Minibinder design against a Cohaesibacter universal stress protein

The target was a nucleotide-binding universal stress protein of the UspA family, from Cohaesibacter. Its site consisted of a loop rich in aromatic and aliphatic residues, an adjoining helix with both hydrophobic and acidic side chains, and part of a nearby strand.

Target sequence: MVNKILVAIDIEHRDSAVRALKQAKLLAEACDAEIHVCFVLAYGFYDYVKPFLVEEVLKDTIANVKVELVGVIRQAGLSDEFVSRHVLKGGVHQQILLLAEKLKPAYIVLNGHSPDATSGVTGPVTAHIARLAPCNLLIVK

Starting minibinder, 67 residues: MKIIKLYPSLEEAKDEDGNEIEAMVIRNKDGKIVKIITPGNPFFKALKKYYKELKKKGKEFVIYAIN

The two are predicted to dock like this:
């Protein structure tokens, strides 16, 4: 089995995302692991409200996210050619856990946030993943 | 399962540091704000683009959501 590191990032908080990827790079080198990066495109209304967006809005948004992911990966000093990218849609912790069940990574890497109350992967998302994760969890502060 | 209508509008807002920014303010049918989408949000650019396109055509921007 090839070791895998799953890094869940928030592109809205680029510096935090870059820090998490830099730590994942070190961990992957130590574990001889493949890096998988994911971003969950949430509608911002929470998991229980799913808007029917105009198809072109969703398409353009996904295209923009993919470009942003490449930028974050390169800023972290990684070659985007050797990093698997996953743009997911839905609930943040649910989609991360679903992907982790599929990939069976050795670690899930999250950027943990201090009590900057309005942004990022928040305590509730981190708490859900910590409780339910099928593998080791690394929280990068 | 209930389908509801949401109404995006491009408006002025302030960021964490008090700087003036544009934001997409999303309201329900009663005019209550249900979400504010700021420029860092991945949906912002696409929503702004389609808001401006619809405004040029004199059309209302409506999003349908499942509640």
């Amino acid at each position: 089995m090839v070791n895998k590191i799953l890094v869940a990032i928030d592109i809205e908080h680029r510096d935090s995302a870059v820090r998490a990827l830099k730590q994942a790079k070190l961990l992957a080198e130590a574990c001889d692991a493949e890096i998988h990066v994911c971003f969950v495109l949430a509608y911002g209304f929470y998991d229980y409200v799913k808007p029917f967006l105009v198809e072109e809005v969703l398409k353009d948004t996904i295209a923009n996210v993919k470009v942003e992911l490449v930028g974050v990966i390169r800023q972290a000093g990684l070659s985007d050619e050797f990093v698997s990218r996953h743009v997911l849609k839905g609930g943040v912790h649910q989609q991360i856990l679903l992907l982790a069940e599929k990939l069976k990574p050795a670690y899930i890497v999250l950027n943990g946030h201090s009590p900057d109350a309005t942004s990022g992967v928040t305590g509730p998302v981190t708490a859900h993943i910590a409780r339910l994760a099928p593998c080791n969890l690394l929280i990068v502060k | 399962m209930k389908i509801i209508k949401l109404y995006p509008s491009l408006e002025e807002a302030k960021d964490e540091d008090g700087n003036e920014i544009e934001a997409m303010v999303i309201r329900n049918k009663d005019g209550k704000i249900v979400k504010i989408i700021t420029p860092g949000n991945p949906f912002f650019k696409a929503l702004k683009k389609y808001y401006k396109e619809l405004k040029k055509k004199g059309k209302e921007f409506v999003i349908y959501a499942i509640n």

At the start, the binder's helix lay against the target's helix, with binder Ala46, Leu47 and Tyr50 around target Val57 and binder Lys49 in a salt bridge with target Asp60. The binder's sheet met the target's loop, and its fourth strand made backbone hydrogen bonds to target Lys50 and Phe52.

All structures and outcomes here are a structural model's predictions, plausible but not checked by experiment. Each variant was made from the baseline, meaning the best design up to that point, and compared with it. Mutations always refer to the binder.

1. Gly40Lys replaced a loop glycine that only grazed target Glu12. Predicted binding was essentially unchanged, and the starting design remained the baseline. The lysine also just brushed the glutamate and formed no salt bridge, which suggests that an opposite charge nearby was not enough to help.

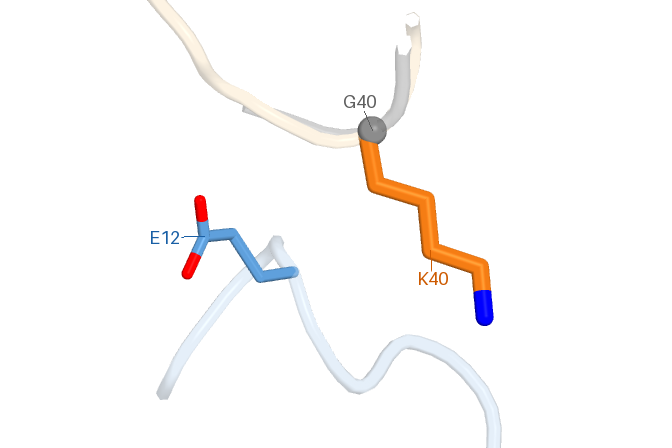
Gly40Lys beside target Glu12, with the old residue in gray, the new side chain in orange and the target's residue in blue. These views use one predicted model apiece and draw its polar contacts as dashes; the text counts only contacts that most of the models share.

2. Phe61Trp enlarged an aromatic residue on the fourth strand that had no steady contact with the target. The variant came out ahead in the prediction and became the baseline. The tryptophan packed against target Val57, probably because its larger ring system could reach a surface that phenylalanine could not. Elsewhere, binder Phe43 exchanged target Leu53 for Tyr46, and binder Ile63 picked up target Val49.

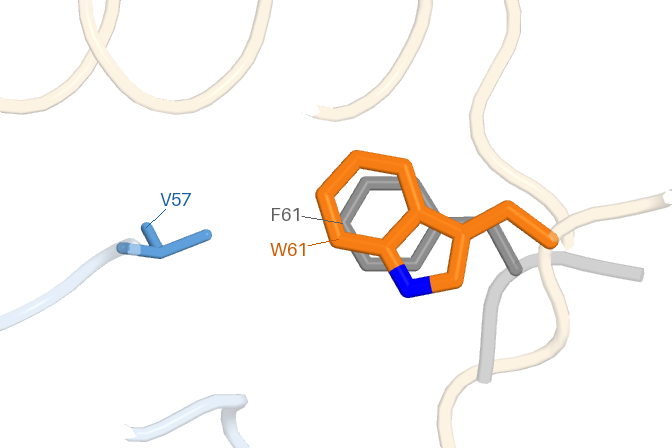
Phe61Trp with target Val57.

3. Asn67Gln lengthened the binder's last residue, which had no lasting partner on the target. Predicted affinity stayed about level, so the mutation was not kept. Glutamine found no partner either, and presumably one amide served as well as the other there.

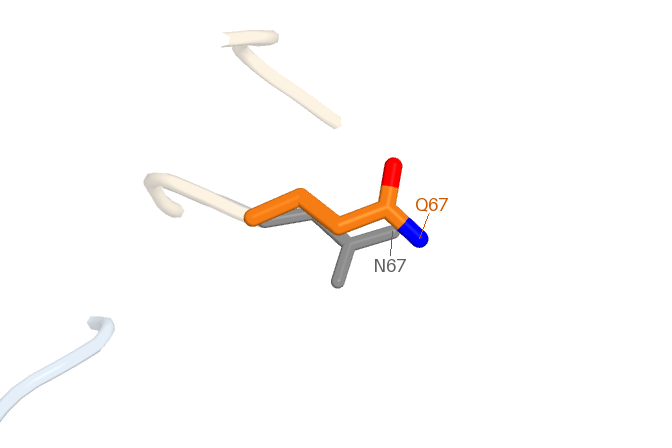
Asn67Gln, with no target residue near enough to be drawn.

4. Leu47Gln put a polar side chain in place of a helix leucine that rested on target Val57. Predicted binding was weaker, and the leucine stayed. The glutamine left the valine to lie against target Tyr46 and hydrogen-bond to it. That bond apparently did not repay the lost hydrophobic contact and the cost of taking an amide out of water.

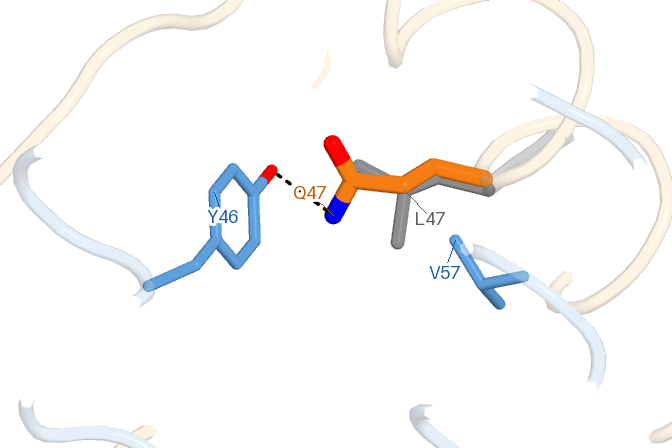
Leu47Gln with target Tyr46 and Val57.

5. Tyr50Met changed a helix tyrosine that covered target Val54 and Val57. Predicted affinity fell sharply, and the baseline was retained. The variant could not be placed on the target with confidence, so its contacts were unknown. A flexible methionine may have been a poor substitute for a broad, rigid ring over these valines.

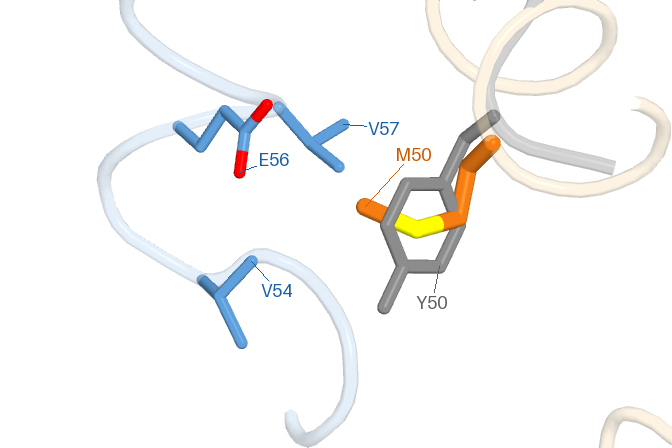
Tyr50Met with target Val54, Glu56 and Val57.

6. Pro42Val altered the loop residue just before the binder's helix, where proline touched target Glu12 and Leu41. Predicted affinity rose, and this variant became the baseline. The valine nestled among target Ile11, Glu12, Phe39, Thr61 and Val65, and its backbone hydrogen-bonded to target Glu12. Unlike proline, valine has a backbone NH and no ring restraining the chain, so both the bond and a better fit to this largely hydrophobic patch may have contributed.

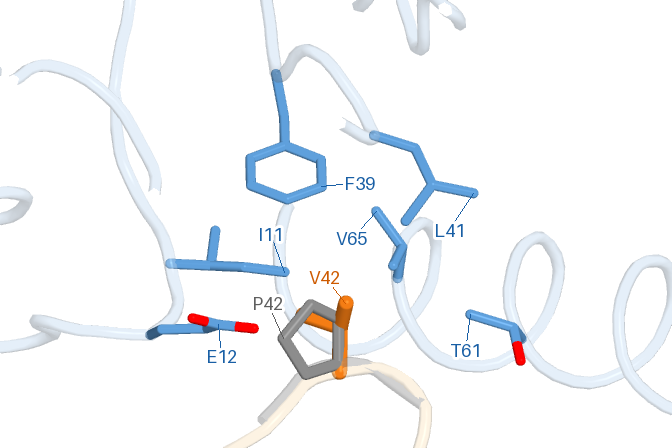
Pro42Val with target Ile11, Glu12, Phe39, Leu41, Thr61 and Val65.

7. Pro8Met + Lys14Glu + Glu53Lys changed two first-strand residues with no steady target contact, along with a helix glutamate close to the like charge of target Glu56. Predicted binding was much stronger, and all three mutations entered the baseline. Binder Met8 packed against target Phe52, binder Lys53 formed a salt bridge with target Glu56, and binder Glu14 stayed out of contact. The pose also shifted: binder Leu6 moved from target Phe45 to Phe52, binder Ile26 moved from target Phe45 to Tyr48 and Val49, and binder Ile3 left target Phe52. Turning repulsion into attraction and adding hydrophobic cover were both plausible causes, but no mutation was tested alone.

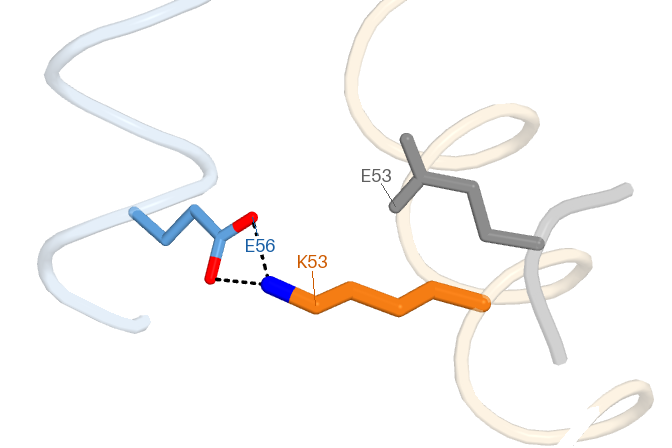
Glu53Lys with target Glu56.

8. Gly40Lys was made again on the current baseline, where the glycine still only skimmed target Glu12. This time it came out far behind in the prediction and was dropped. The lysine hardly engaged the glutamate, but the binder shifted, parting its Leu6 and Met8 from target Phe52 and its Ile26 from target Tyr48. New contacts, including binder Tyr64 on target Phe52, evidently did not compensate. The loop may have come to depend on glycine's flexibility after the intervening mutations, which would explain why the same change had been harmless earlier.

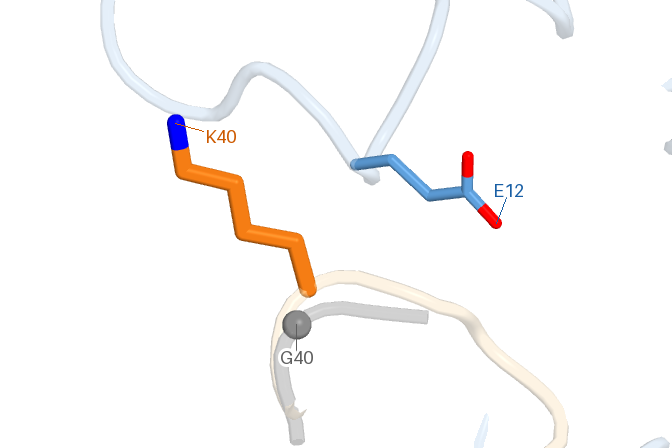
Gly40Lys with target Glu12.

9. Ile63Gly removed a fourth-strand side chain that lay on target Pro51 and Phe52. The prediction hardly moved, and the baseline kept its isoleucine. Glycine made only glancing contact with those residues, and binder Ala65 lost target Pro51. The contacts did not explain why this loss of packing cost so little.

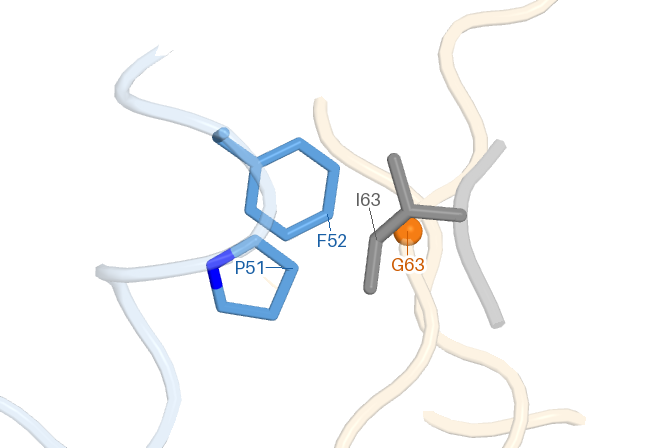
Ile63Gly with target Pro51 and Phe52.

10. Ile37Leu swapped a third-strand isoleucine, which touched target Val49, for its isomer. Predicted binding was much weaker, and the variant was set aside. The leucine had no steady contact, and in the altered pose binder Leu6 and Met8 came off target Phe52 while binder Ile26 came off target Tyr48. Isoleucine branches next to the backbone, a shape that suits strands and may have helped seat the sheet on the target's loop.

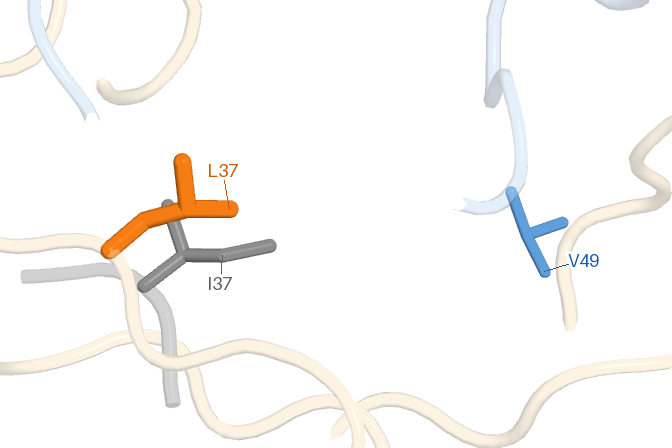
Ile37Leu with target Val49.

11. Val62Thr introduced a hydroxyl at a fourth-strand position with no stable target contact. Predicted affinity fell, so valine was retained. The threonine was likewise out of contact, while binder Ala65 lost its hold on target Pro51. That contact had also vanished with Ile63Gly at no clear cost, so the cause may instead have lain in the binder's own packing.

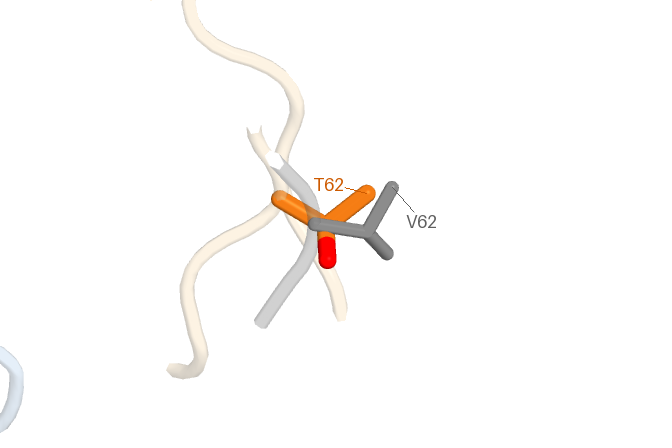
Val62Thr, with no target residue close enough to show.

12. Ala46Phe placed a large ring where a helix alanine fitted against target Val57, Asp60 and Thr61. The variant finished far behind the baseline in the prediction and was discarded. No reliable bound arrangement emerged. Most likely the helices approached too closely here to accommodate a phenylalanine.

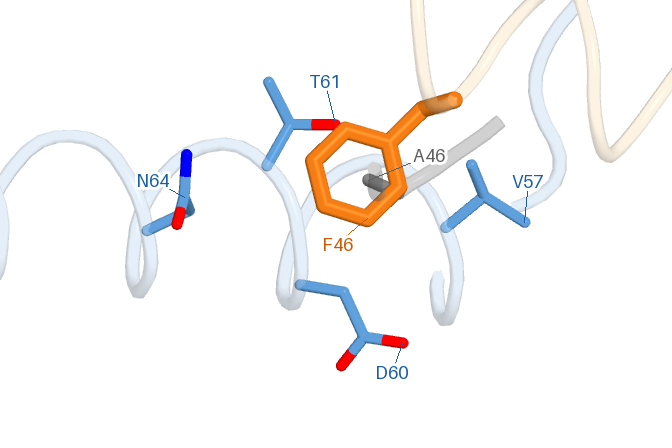
Ala46Phe with target Val57, Asp60, Thr61 and Asn64.

13. Tyr7Met replaced a first-strand tyrosine in marginal contact with target Phe52. There was a large fall in predicted affinity, and the tyrosine stayed. Methionine made no steady contact, and the binder slid so that its Lys35 and Ile37 met target Phe45, while its Leu6 and Met8 lost target Phe52 and its Ile26 lost target Tyr48. The tyrosine may have acted indirectly, by bracing the strand that carried its two neighbors.

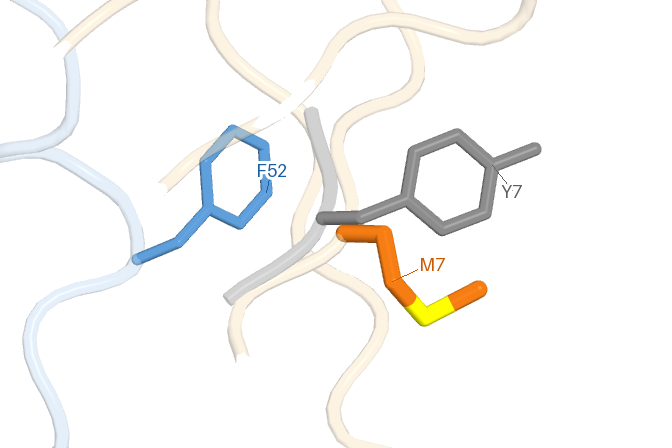
Tyr7Met with target Phe52.

14. Phe43Arg put a charge on the binder's helix where phenylalanine sat among target Leu41, Tyr43, Leu53 and Thr61. Predicted binding weakened greatly, leaving the baseline as it was. Arginine still touched target Leu41 and hydrogen-bonded to the backbone of target Ala42, but gave up the ring's other contacts. The pose changed too, again pulling binder Leu6, Met8 and Ile26 from aromatic partners on the target. This mostly nonpolar pocket probably could not make up for burying a charge.

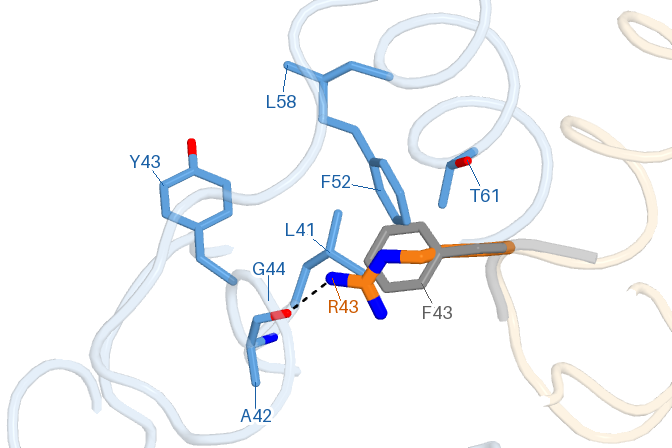
Phe43Arg with surrounding target residues, including Leu41, Ala42, Tyr43 and Thr61.

15. Val34Met + Lys35Ser + Asn67Gln changed the contact-free last residue and two third-strand residues, the valine lying on target Tyr48 and the lysine on target Val49. The combination came out far behind in the prediction, and none of it was kept. Binder Met34 and Ser35 only brushed target Tyr48, and binder Gln67 had no partner. Binder Ile26, Ile37 and Ala65 also lost target Tyr48, Val49 and Pro51, respectively. Since Asn67Gln alone had been neutral on an earlier baseline, the third-strand pair was the likelier cause, though their effects could not be separated.

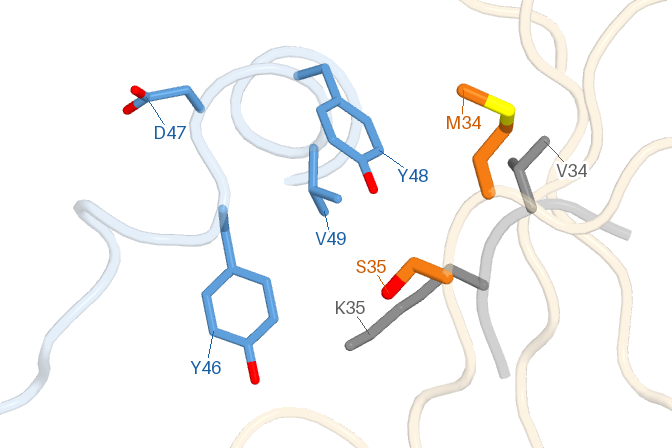
Val34Met and Lys35Ser with target Tyr46, Asp47, Tyr48 and Val49.

16. Ile63Leu moved the branch point of the side chain resting on target Pro51 and Phe52. Predicted affinity fell steeply, and the mutation was rejected. The leucine just reached target Pro51, while binder Trp61, Tyr50 and Ile26 lost target Phe52, Glu56 and Tyr48, respectively. Because glycine had been tolerated here, missing isoleucine contacts were an unlikely explanation. More probably, leucine's shape interfered with the surrounding fit.

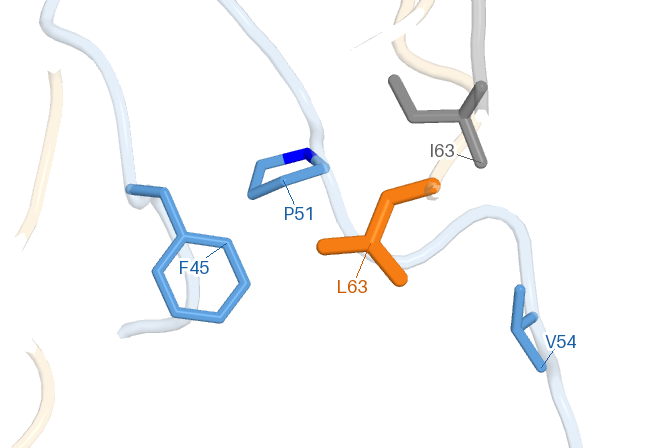
Ile63Leu with target Phe45, Pro51 and Val54, with the old binder superimposed on the new pose.

The best design overall was variant 7, which carried Pro8Met + Lys14Glu + Pro42Val + Glu53Lys + Phe61Trp relative to the start. Its predicted binding was much stronger than that of the starting design, and its interface was modelled with confidence.

Final sequence: MKIIKLYMSLEEAEDEDGNEIEAMVIRNKDGKIVKIITPGNVFFKALKKYYKKLKKKGKEWVIYAIN

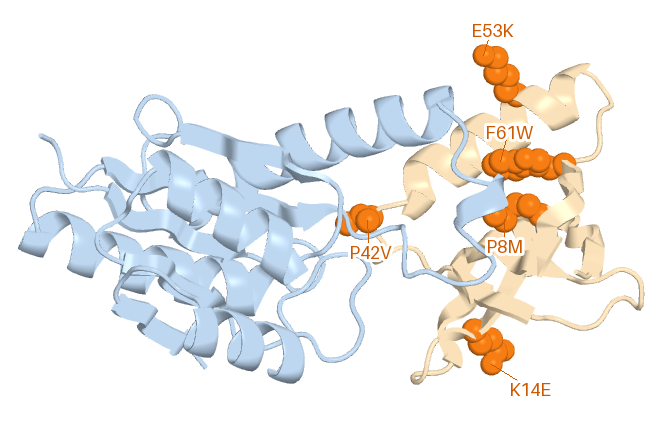
The whole final complex, with the target in pale blue, the binder in pale orange and the side chains that differ from the start as orange spheres.

Against this target, the predictions favored a closely fitted hydrophobic interface edged with positive charge. On the binder's helix, that meant an aromatic Phe43 in the pocket by target Leu41 and Tyr43, then a small Ala46, a nonpolar Leu47 and a broad Tyr50 around target Val57, which binder Trp61 also reached. Binder Lys49 and Lys53 paired with target Asp60 and Glu56. Just before the helix, binder Val42 supplied a compact nonpolar side chain for target Ile11 and Phe39 and a backbone hydrogen bond to target Glu12.

On the sheet, the predictions favored nonpolar cover for target Tyr48, Val49 and Phe52, provided by binder Leu6, Met8, Ile26, Val34 and Ile37, and probably the aliphatic part of Lys35. Every variant seen to lose the contact between binder Ile26 and target Tyr48 came out far behind, though always with other losses as well. In the binder, the predictions argued against charge at position 43, bulk at 46, polar replacements at 47 and 62, methionine for the tyrosines at 7 and 50, leucine for the isoleucines at 37 and 63, and, in the final background, lysine in place of Gly40.